User: The target is a YybH family protein from Bacteroidota, possibly just one domain of it, and the binder is a nanobody.

Target: MDSVASHFAEDCIQLPPNQPPIIGNENFKEVWNQNIQIGQWDFDLRTEKVKASGDLATEYGTYTLSFTPNENSPIPAMTDHGSYVVLWEKIDQEWKVLWDAPVSDLPLPGSGPELSPEE

Starting nanobody: DVQLVESGGGLVQPGGSLRLSCAASGRTISDYAMGWFRQAPGKEREFVVAIFSGGQIADAVSLEGRFTISRDNAKNTVYLQINSLRPEDTAVYYCASPNSGSHGFPLSESAYDYWGQGTLVTVSS

Where does the nanobody sit?

Reply: It lies along the target strand running from Leu45 to Ala52 and reaches the neighbouring strands. These structures and outcomes all come from structure prediction, and no binding is measured. Numbering is sequential along each chain, without an antibody scheme.

The binder's Ile57 and Asp59 in CDR2, with framework Val61, make backbone hydrogen bonds to target Val50 and Ala52, as strands do in a sheet. Asp59 also forms a salt bridge with target Lys51. From CDR3, Phe105 and Leu107 cover a hydrophobic patch formed by target Val50, Ala52, Ala57, Trp88 and Trp95.

User: Each round mutates the parent, meaning the best nanobody so far. What happens with Q56E and P106Y?

Reply: The pair underperforms badly in silico. In the parent, Gln56 in CDR2 rests against target Glu48, while Pro106 in CDR3 grazes target Val50. The variant has no reliable pose. Glutamate might repel Glu48, or tyrosine might disturb the loop, but the two effects cannot be separated.

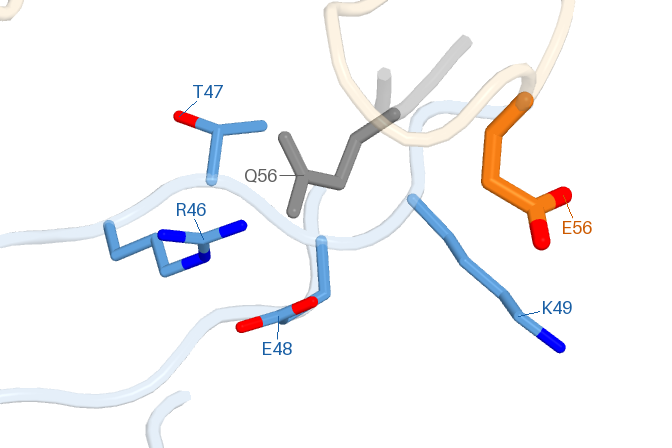
Q56E near target Arg46, Thr47, Glu48 and Lys49, with the old side chain gray, the new one orange and target residues blue. These views use one predicted model apiece and draw its polar contacts as dashes; the text counts only contacts that most of the models share.

User: What about Q56Y, I57W and P106F?

Reply: The modelled interface deteriorates sharply, again with no dependable placement. Three aromatic rings arrive at once, one replacing Ile57, whose backbone bonds to target Val50. The bulk may interfere with strand pairing, though no single mutation can be blamed.

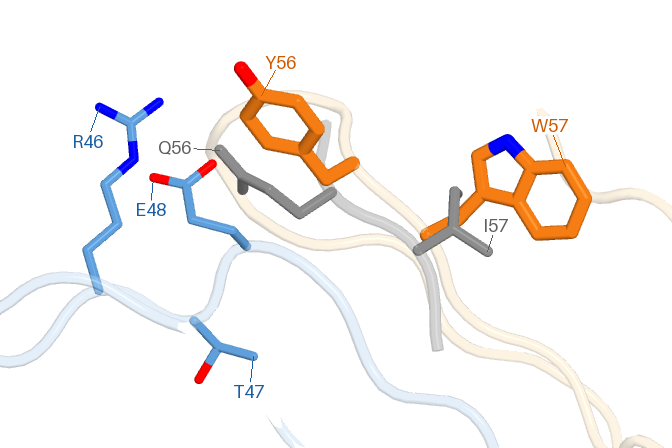
Q56Y and I57W laid onto the parent's pose, beside target Arg46, Thr47 and Glu48.

User: And D59W alone?

Reply: It is predicted to be harmful. Asp59 pairs with the backbone of target Val50 and Ala52 and bridges to Lys51, whereas tryptophan leaves the pose uncertain. Its large ring may fit poorly where the strands meet, so the starting design remains the parent.

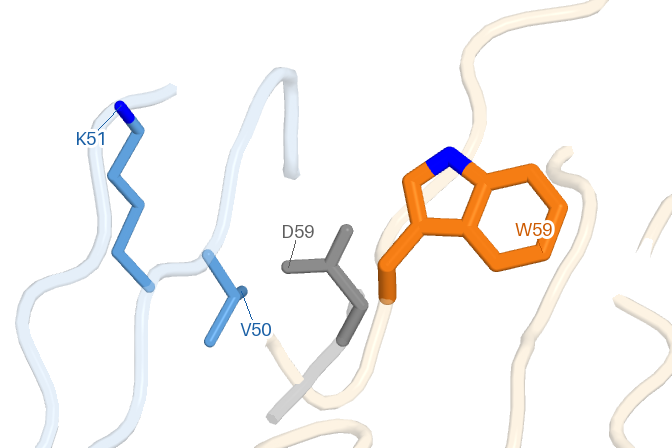
D59W beside target Val50 and Lys51.

User: How do F52Y, N99E and H103S fare?

Reply: Together they outperform the parent in silico, and all three carry forward. In CDR2, Tyr52 lies against target Thr47 as phenylalanine does, but adds a hydroxyl. In CDR3, position 99 has no consistent contact either way, and Ser103 gives up histidine's faint touch on Thr47. These contacts do not explain the gain.

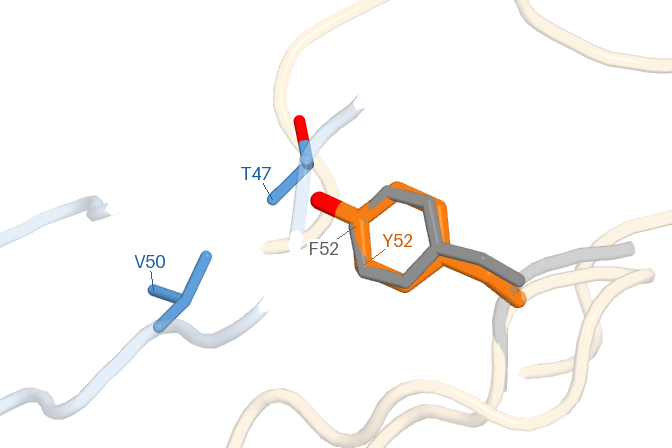
F52Y beside target Thr47 and Val50.

User: What do P106L and S110K do?

Reply: The modelled interface improves, and this becomes the parent. Ser110 in CDR3 has no lasting target contact, but the longer, positive Lys110 reaches target Glu94 and forms a salt bridge. Position 106 stays clear of the target, and binder Phe105 loses contact with target Ala57. The charge pair is a plausible cause, although Leu106 could contribute by changing the loop's shape.

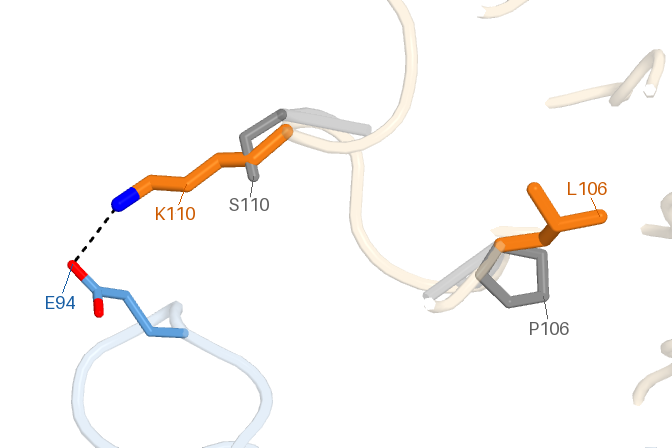
S110K and P106L, with target Glu94.

User: Does A33N, in CDR1, change anything?

Reply: It is predicted to be harmless, with no real gain, and is not kept. Neither alanine nor asparagine consistently touches the target here, which probably explains the tolerance. Binder Phe105 does recover its contact with target Ala57.

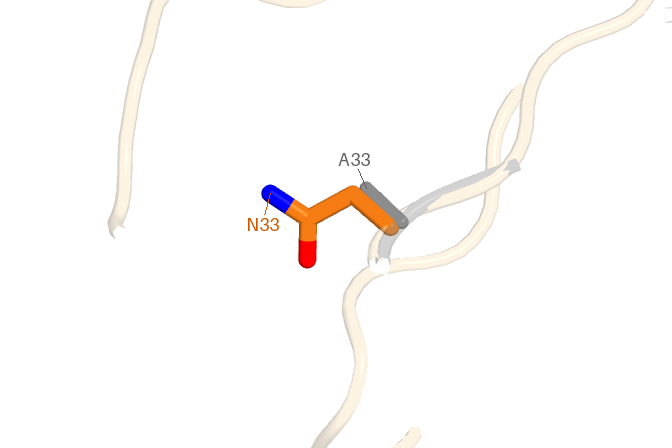
A33N, with no target residue close enough to be drawn.

User: How about D59N?

Reply: This mutation is predicted to be helpful and joins the parent. Asn59 keeps the backbone bonds to target Val50 and Ala52 while giving up the packing and salt bridge with Lys51. Binder Val61 gains packing against target Ala52. The salt bridge thus looks dispensable, and a neutral group may be easier to hold beside the paired strands than a carboxylate, which is costly to strip of water.

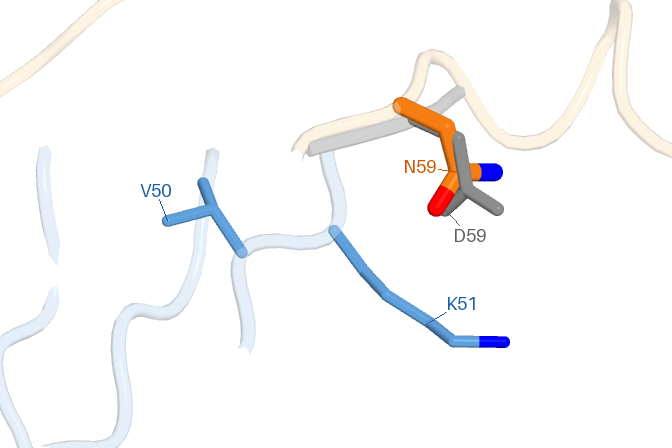
D59N beside target Val50 and Lys51.

User: What comes of I57D, A58Y and K110R?

Reply: The modelled interface deteriorates severely. Binder position 57 loses its backbone bond to target Val50, position 58 stops packing there, and Asn59 and Gln56 also let go. Arg110 trades the salt bridge with target Glu94 for hydrogen bonds to target His7 and the Trp95 backbone. Binder Gly104 gains a bond to target Thr47, but the new contacts apparently cannot make up for the lost strand pairing.

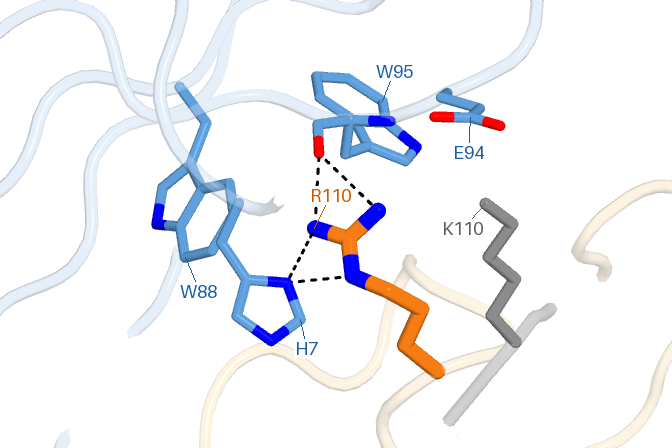
K110R with target His7, Trp88, Glu94 and Trp95.

User: And F105L with S108L?

Reply: They are predicted to be very harmful, and no trustworthy pose emerges. In the parent, Phe105 lies against target Ala57, Trp88 and Trp95, and Ser108 also touches Trp95. Leucine at 105 may cover the tryptophans less well than a ring, while at 108 it may crowd them.

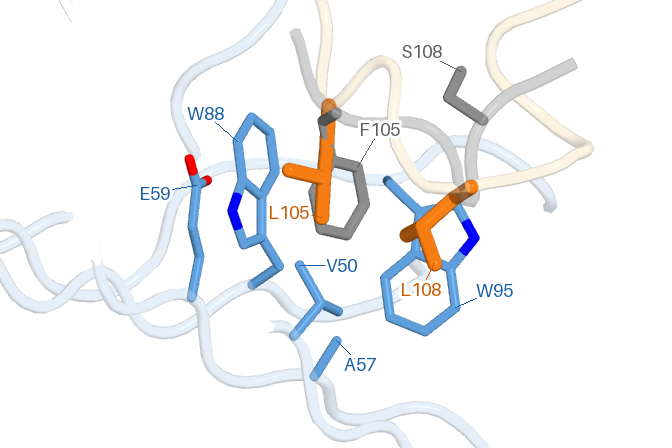
F105L and S108L near target Val50, Ala57, Glu59, Trp88 and Trp95.

User: What is the result of Y52V and N59A?

Reply: The variant underperforms by a wide margin in silico, and the pose shifts. Val52 still touches target Thr47, but Ala59 lacks the parent's backbone bonds, as does binder Ile57, and Phe105 leaves target Trp95. Binder Ser53 and Ser103 instead bond to the target's Leu45 to Thr47 stretch. Either smaller side chain could be letting the nanobody slide.

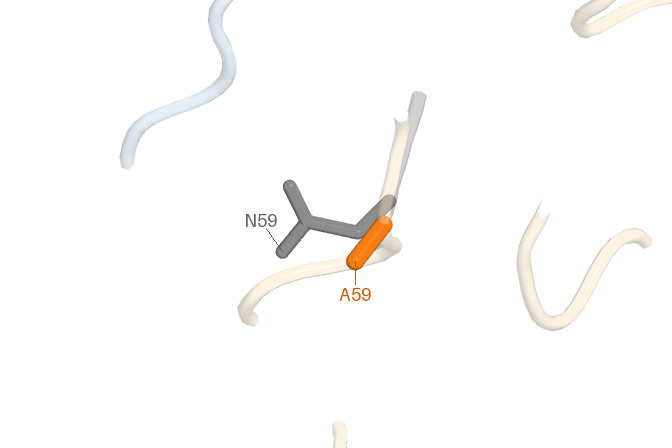
N59A with the old binder laid onto the new pose, and no target residue close enough to be drawn.

User: What if Y52F restores the original phenylalanine?

Reply: The modelled interface deteriorates markedly. Both rings rest on target Thr47, so the contacts give no explanation. Because only the hydroxyl differs, it appears to matter in this parent, which suggests that F52Y contributes to the earlier three-mutation gain.

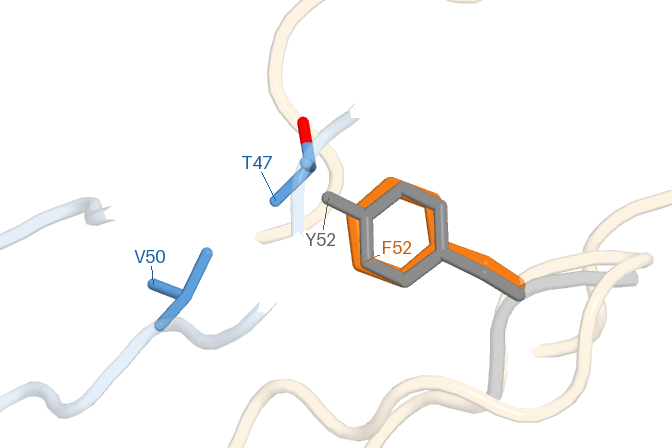
Y52F beside target Thr47 and Val50.

User: How does N59K compare?

Reply: It performs about the same in silico, so Asn59 stays. Lysine preserves the backbone bonds to target Val50 and Ala52 and adds packing against Lys51, despite their like charges. This supports the idea that the position works mainly through its backbone, with room for a flexible polar side chain.

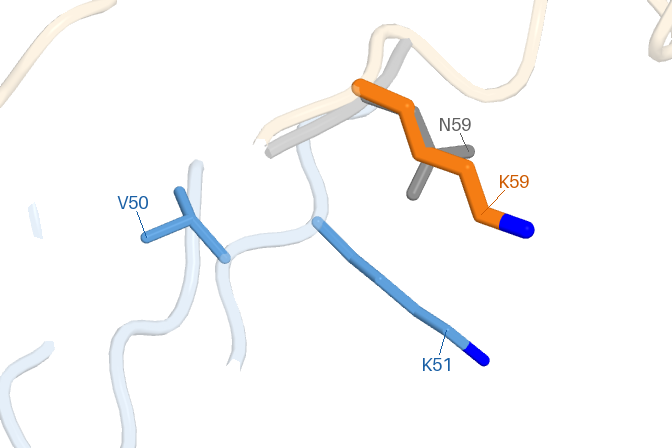
N59K beside target Val50 and Lys51.

User: What about S102I and L107F in CDR3?

Reply: This pair is predicted to be strongly harmful. Ile102 loses serine's backbone bond to target Thr47. Leu107 touches target Ala52 and Trp95, whereas Phe107 spreads over Val50, Ala57, Trp88 and Trp95. Binder Phe105 leaves Trp95 and meets target His7, and Lys110 stops packing on target Glu94. The two phenylalanines may be competing for one patch, though the lost bond could also matter.

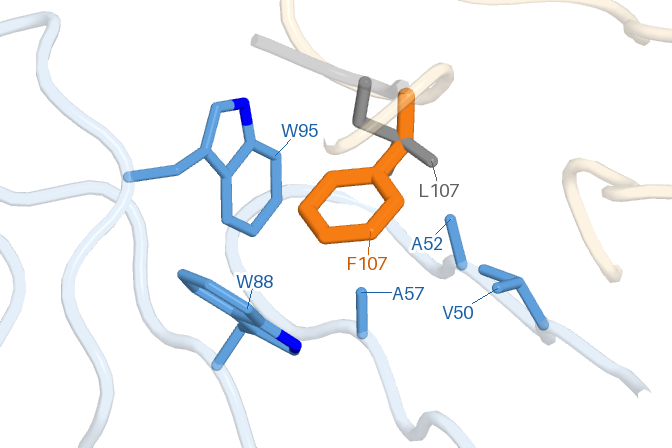
L107F with target Val50, Ala52, Ala57, Trp88 and Trp95.

User: And Y52Q?

Reply: The modelled interface deteriorates greatly, and the nanobody moves. Gln52 replaces tyrosine's packing on target Thr47 with a bond to its backbone and contact with Arg46. Despite new polar contacts elsewhere, binder Ile57 and Asn59 lose their strand pairing. A polar tip without the ring seems insufficient.

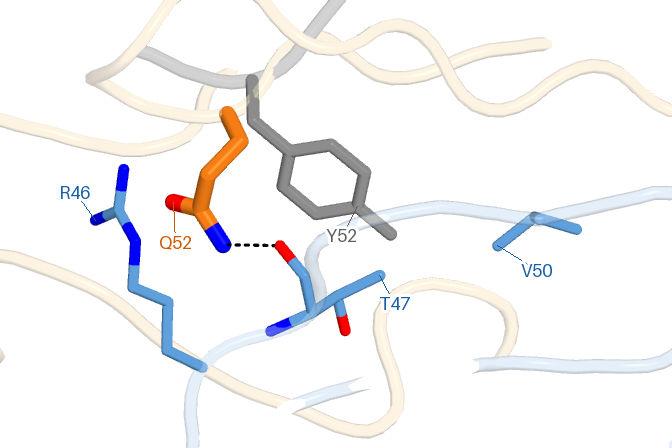
Y52Q with target Arg46, Thr47 and Val50.

User: How does Y52L do?

Reply: It falls far short of the parent in silico. Leucine still meets target Thr47, but the pose shifts, binder Ile57 and Asn59 release target Val50, and Gln56 leaves target Glu48. Binder Phe105 finds target Phe8 and Glu59. Taken together, the variants at 52 suggest a need for both the ring and its hydroxyl.

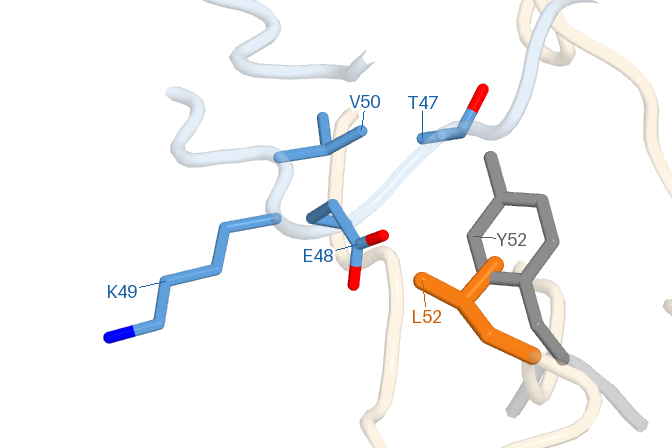
Y52L with target Thr47, Glu48, Lys49 and Val50.

User: What happens with A58V, N59S and L107N?

Reply: The combination is predicted to be highly harmful and yields no convincing pose. It alters Ala58, which sits on target Val50, the strand-pairing Asn59, and Leu107, which covers target Ala52 and Trp95. Polar asparagine seems ill suited to that hydrophobic surface, but the CDR2 mutations could be equally responsible.

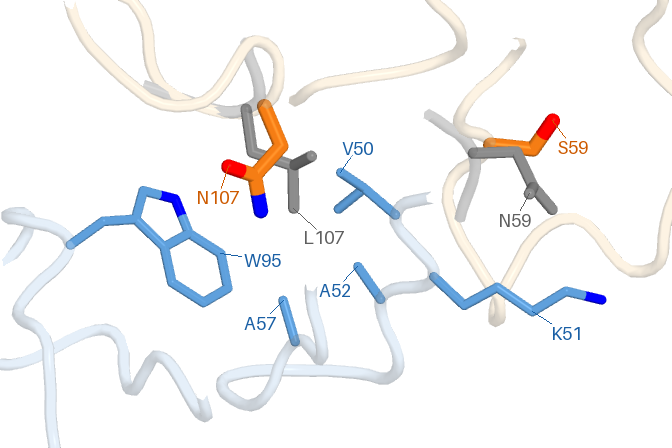
L107N and N59S laid onto the parent's pose, near target Val50, Lys51, Ala52, Ala57 and Trp95.

User: What does Q56H do?

Reply: It underperforms heavily in silico. His56 keeps glutamine's packing on target Glu48 and adds a hydrogen bond to the Thr47 backbone, but binder Ile57 loses its bond to target Val50. The rigid ring may gain its own contact by pulling the neighbouring backbone out of line.

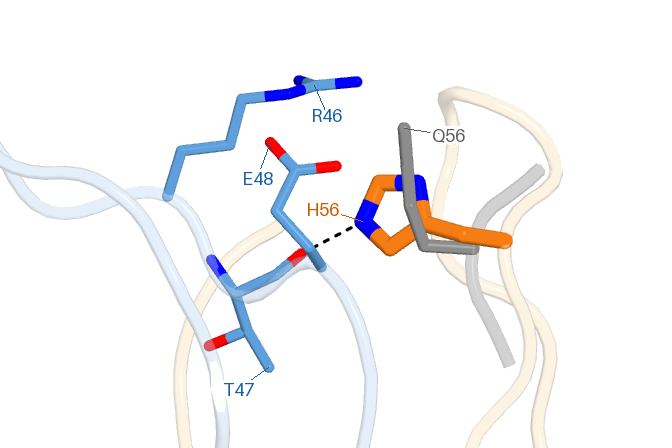
Q56H with target Arg46, Thr47 and Glu48.

User: And S102P, S103H and L107G?

Reply: The modelled interface deteriorates. Pro102, which has no backbone hydrogen to donate, lacks serine's bond to target Thr47. His103 only brushes target Leu45, where the parent's serine packs, and Gly107 retains just a trace of leucine's contact with target Trp95. Binder framework Phe47 gains contact with target Ala52, but CDR3 seems to loosen at all three positions.

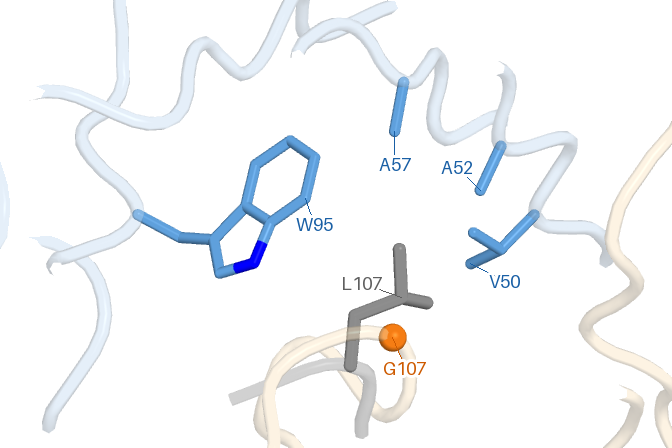
L107G with target Val50, Ala52, Ala57 and Trp95.

User: Which design is best overall?

Reply: It is the parent established by D59N, which also carries F52Y, N99E, H103S, P106L and S110K. It far outperforms the start in silico, although its predicted interface is only moderately confident.

Final nanobody: DVQLVESGGGLVQPGGSLRLSCAASGRTISDYAMGWFRQAPGKEREFVVAIYSGGQIANAVSLEGRFTISRDNAKNTVYLQINSLRPEDTAVYYCASPESGSSGFLLSEKAYDYWGQGTLVTVSS

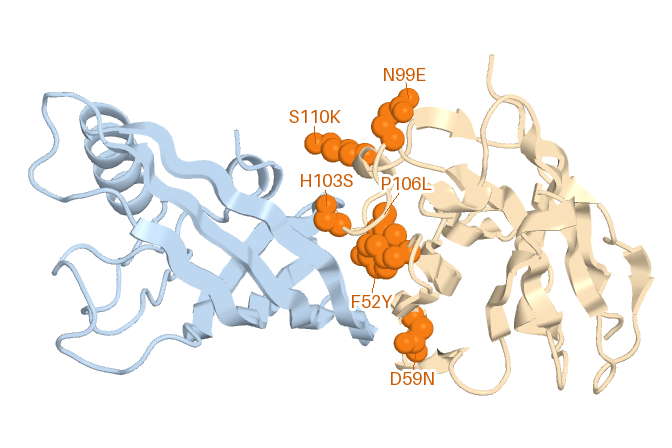
The whole final complex, with the target pale blue, the binder pale orange and side chains that differ from the start as orange spheres.

User: So what does this target want from a binder?

Reply: The predictions favor backbone pairing along its exposed strand: binder positions 57, 59 and 61 with target Val50 and Ala52, and Ser102 with target Thr47. Asparagine or lysine suits position 59, while target Lys51 finds a charge partner in the final binder's Glu64. Tyrosine is preferred at 52, against target Thr47, and glutamine at 56, against target Glu48.

On the hydrophobic patch around target Trp88 and Trp95, the best design uses an aromatic Phe105, a medium-sized Leu107 and a small Ser108, with Lys110 reaching target Glu94. Those preferences are less certain, because these positions only change alongside others.

The predictions argue against tryptophan at 59, histidine at 56, any of the tested replacements for Tyr52 and, more tentatively, crowding or stripping the patch. Above all, they disfavor new contacts that come at the cost of the strand pairing.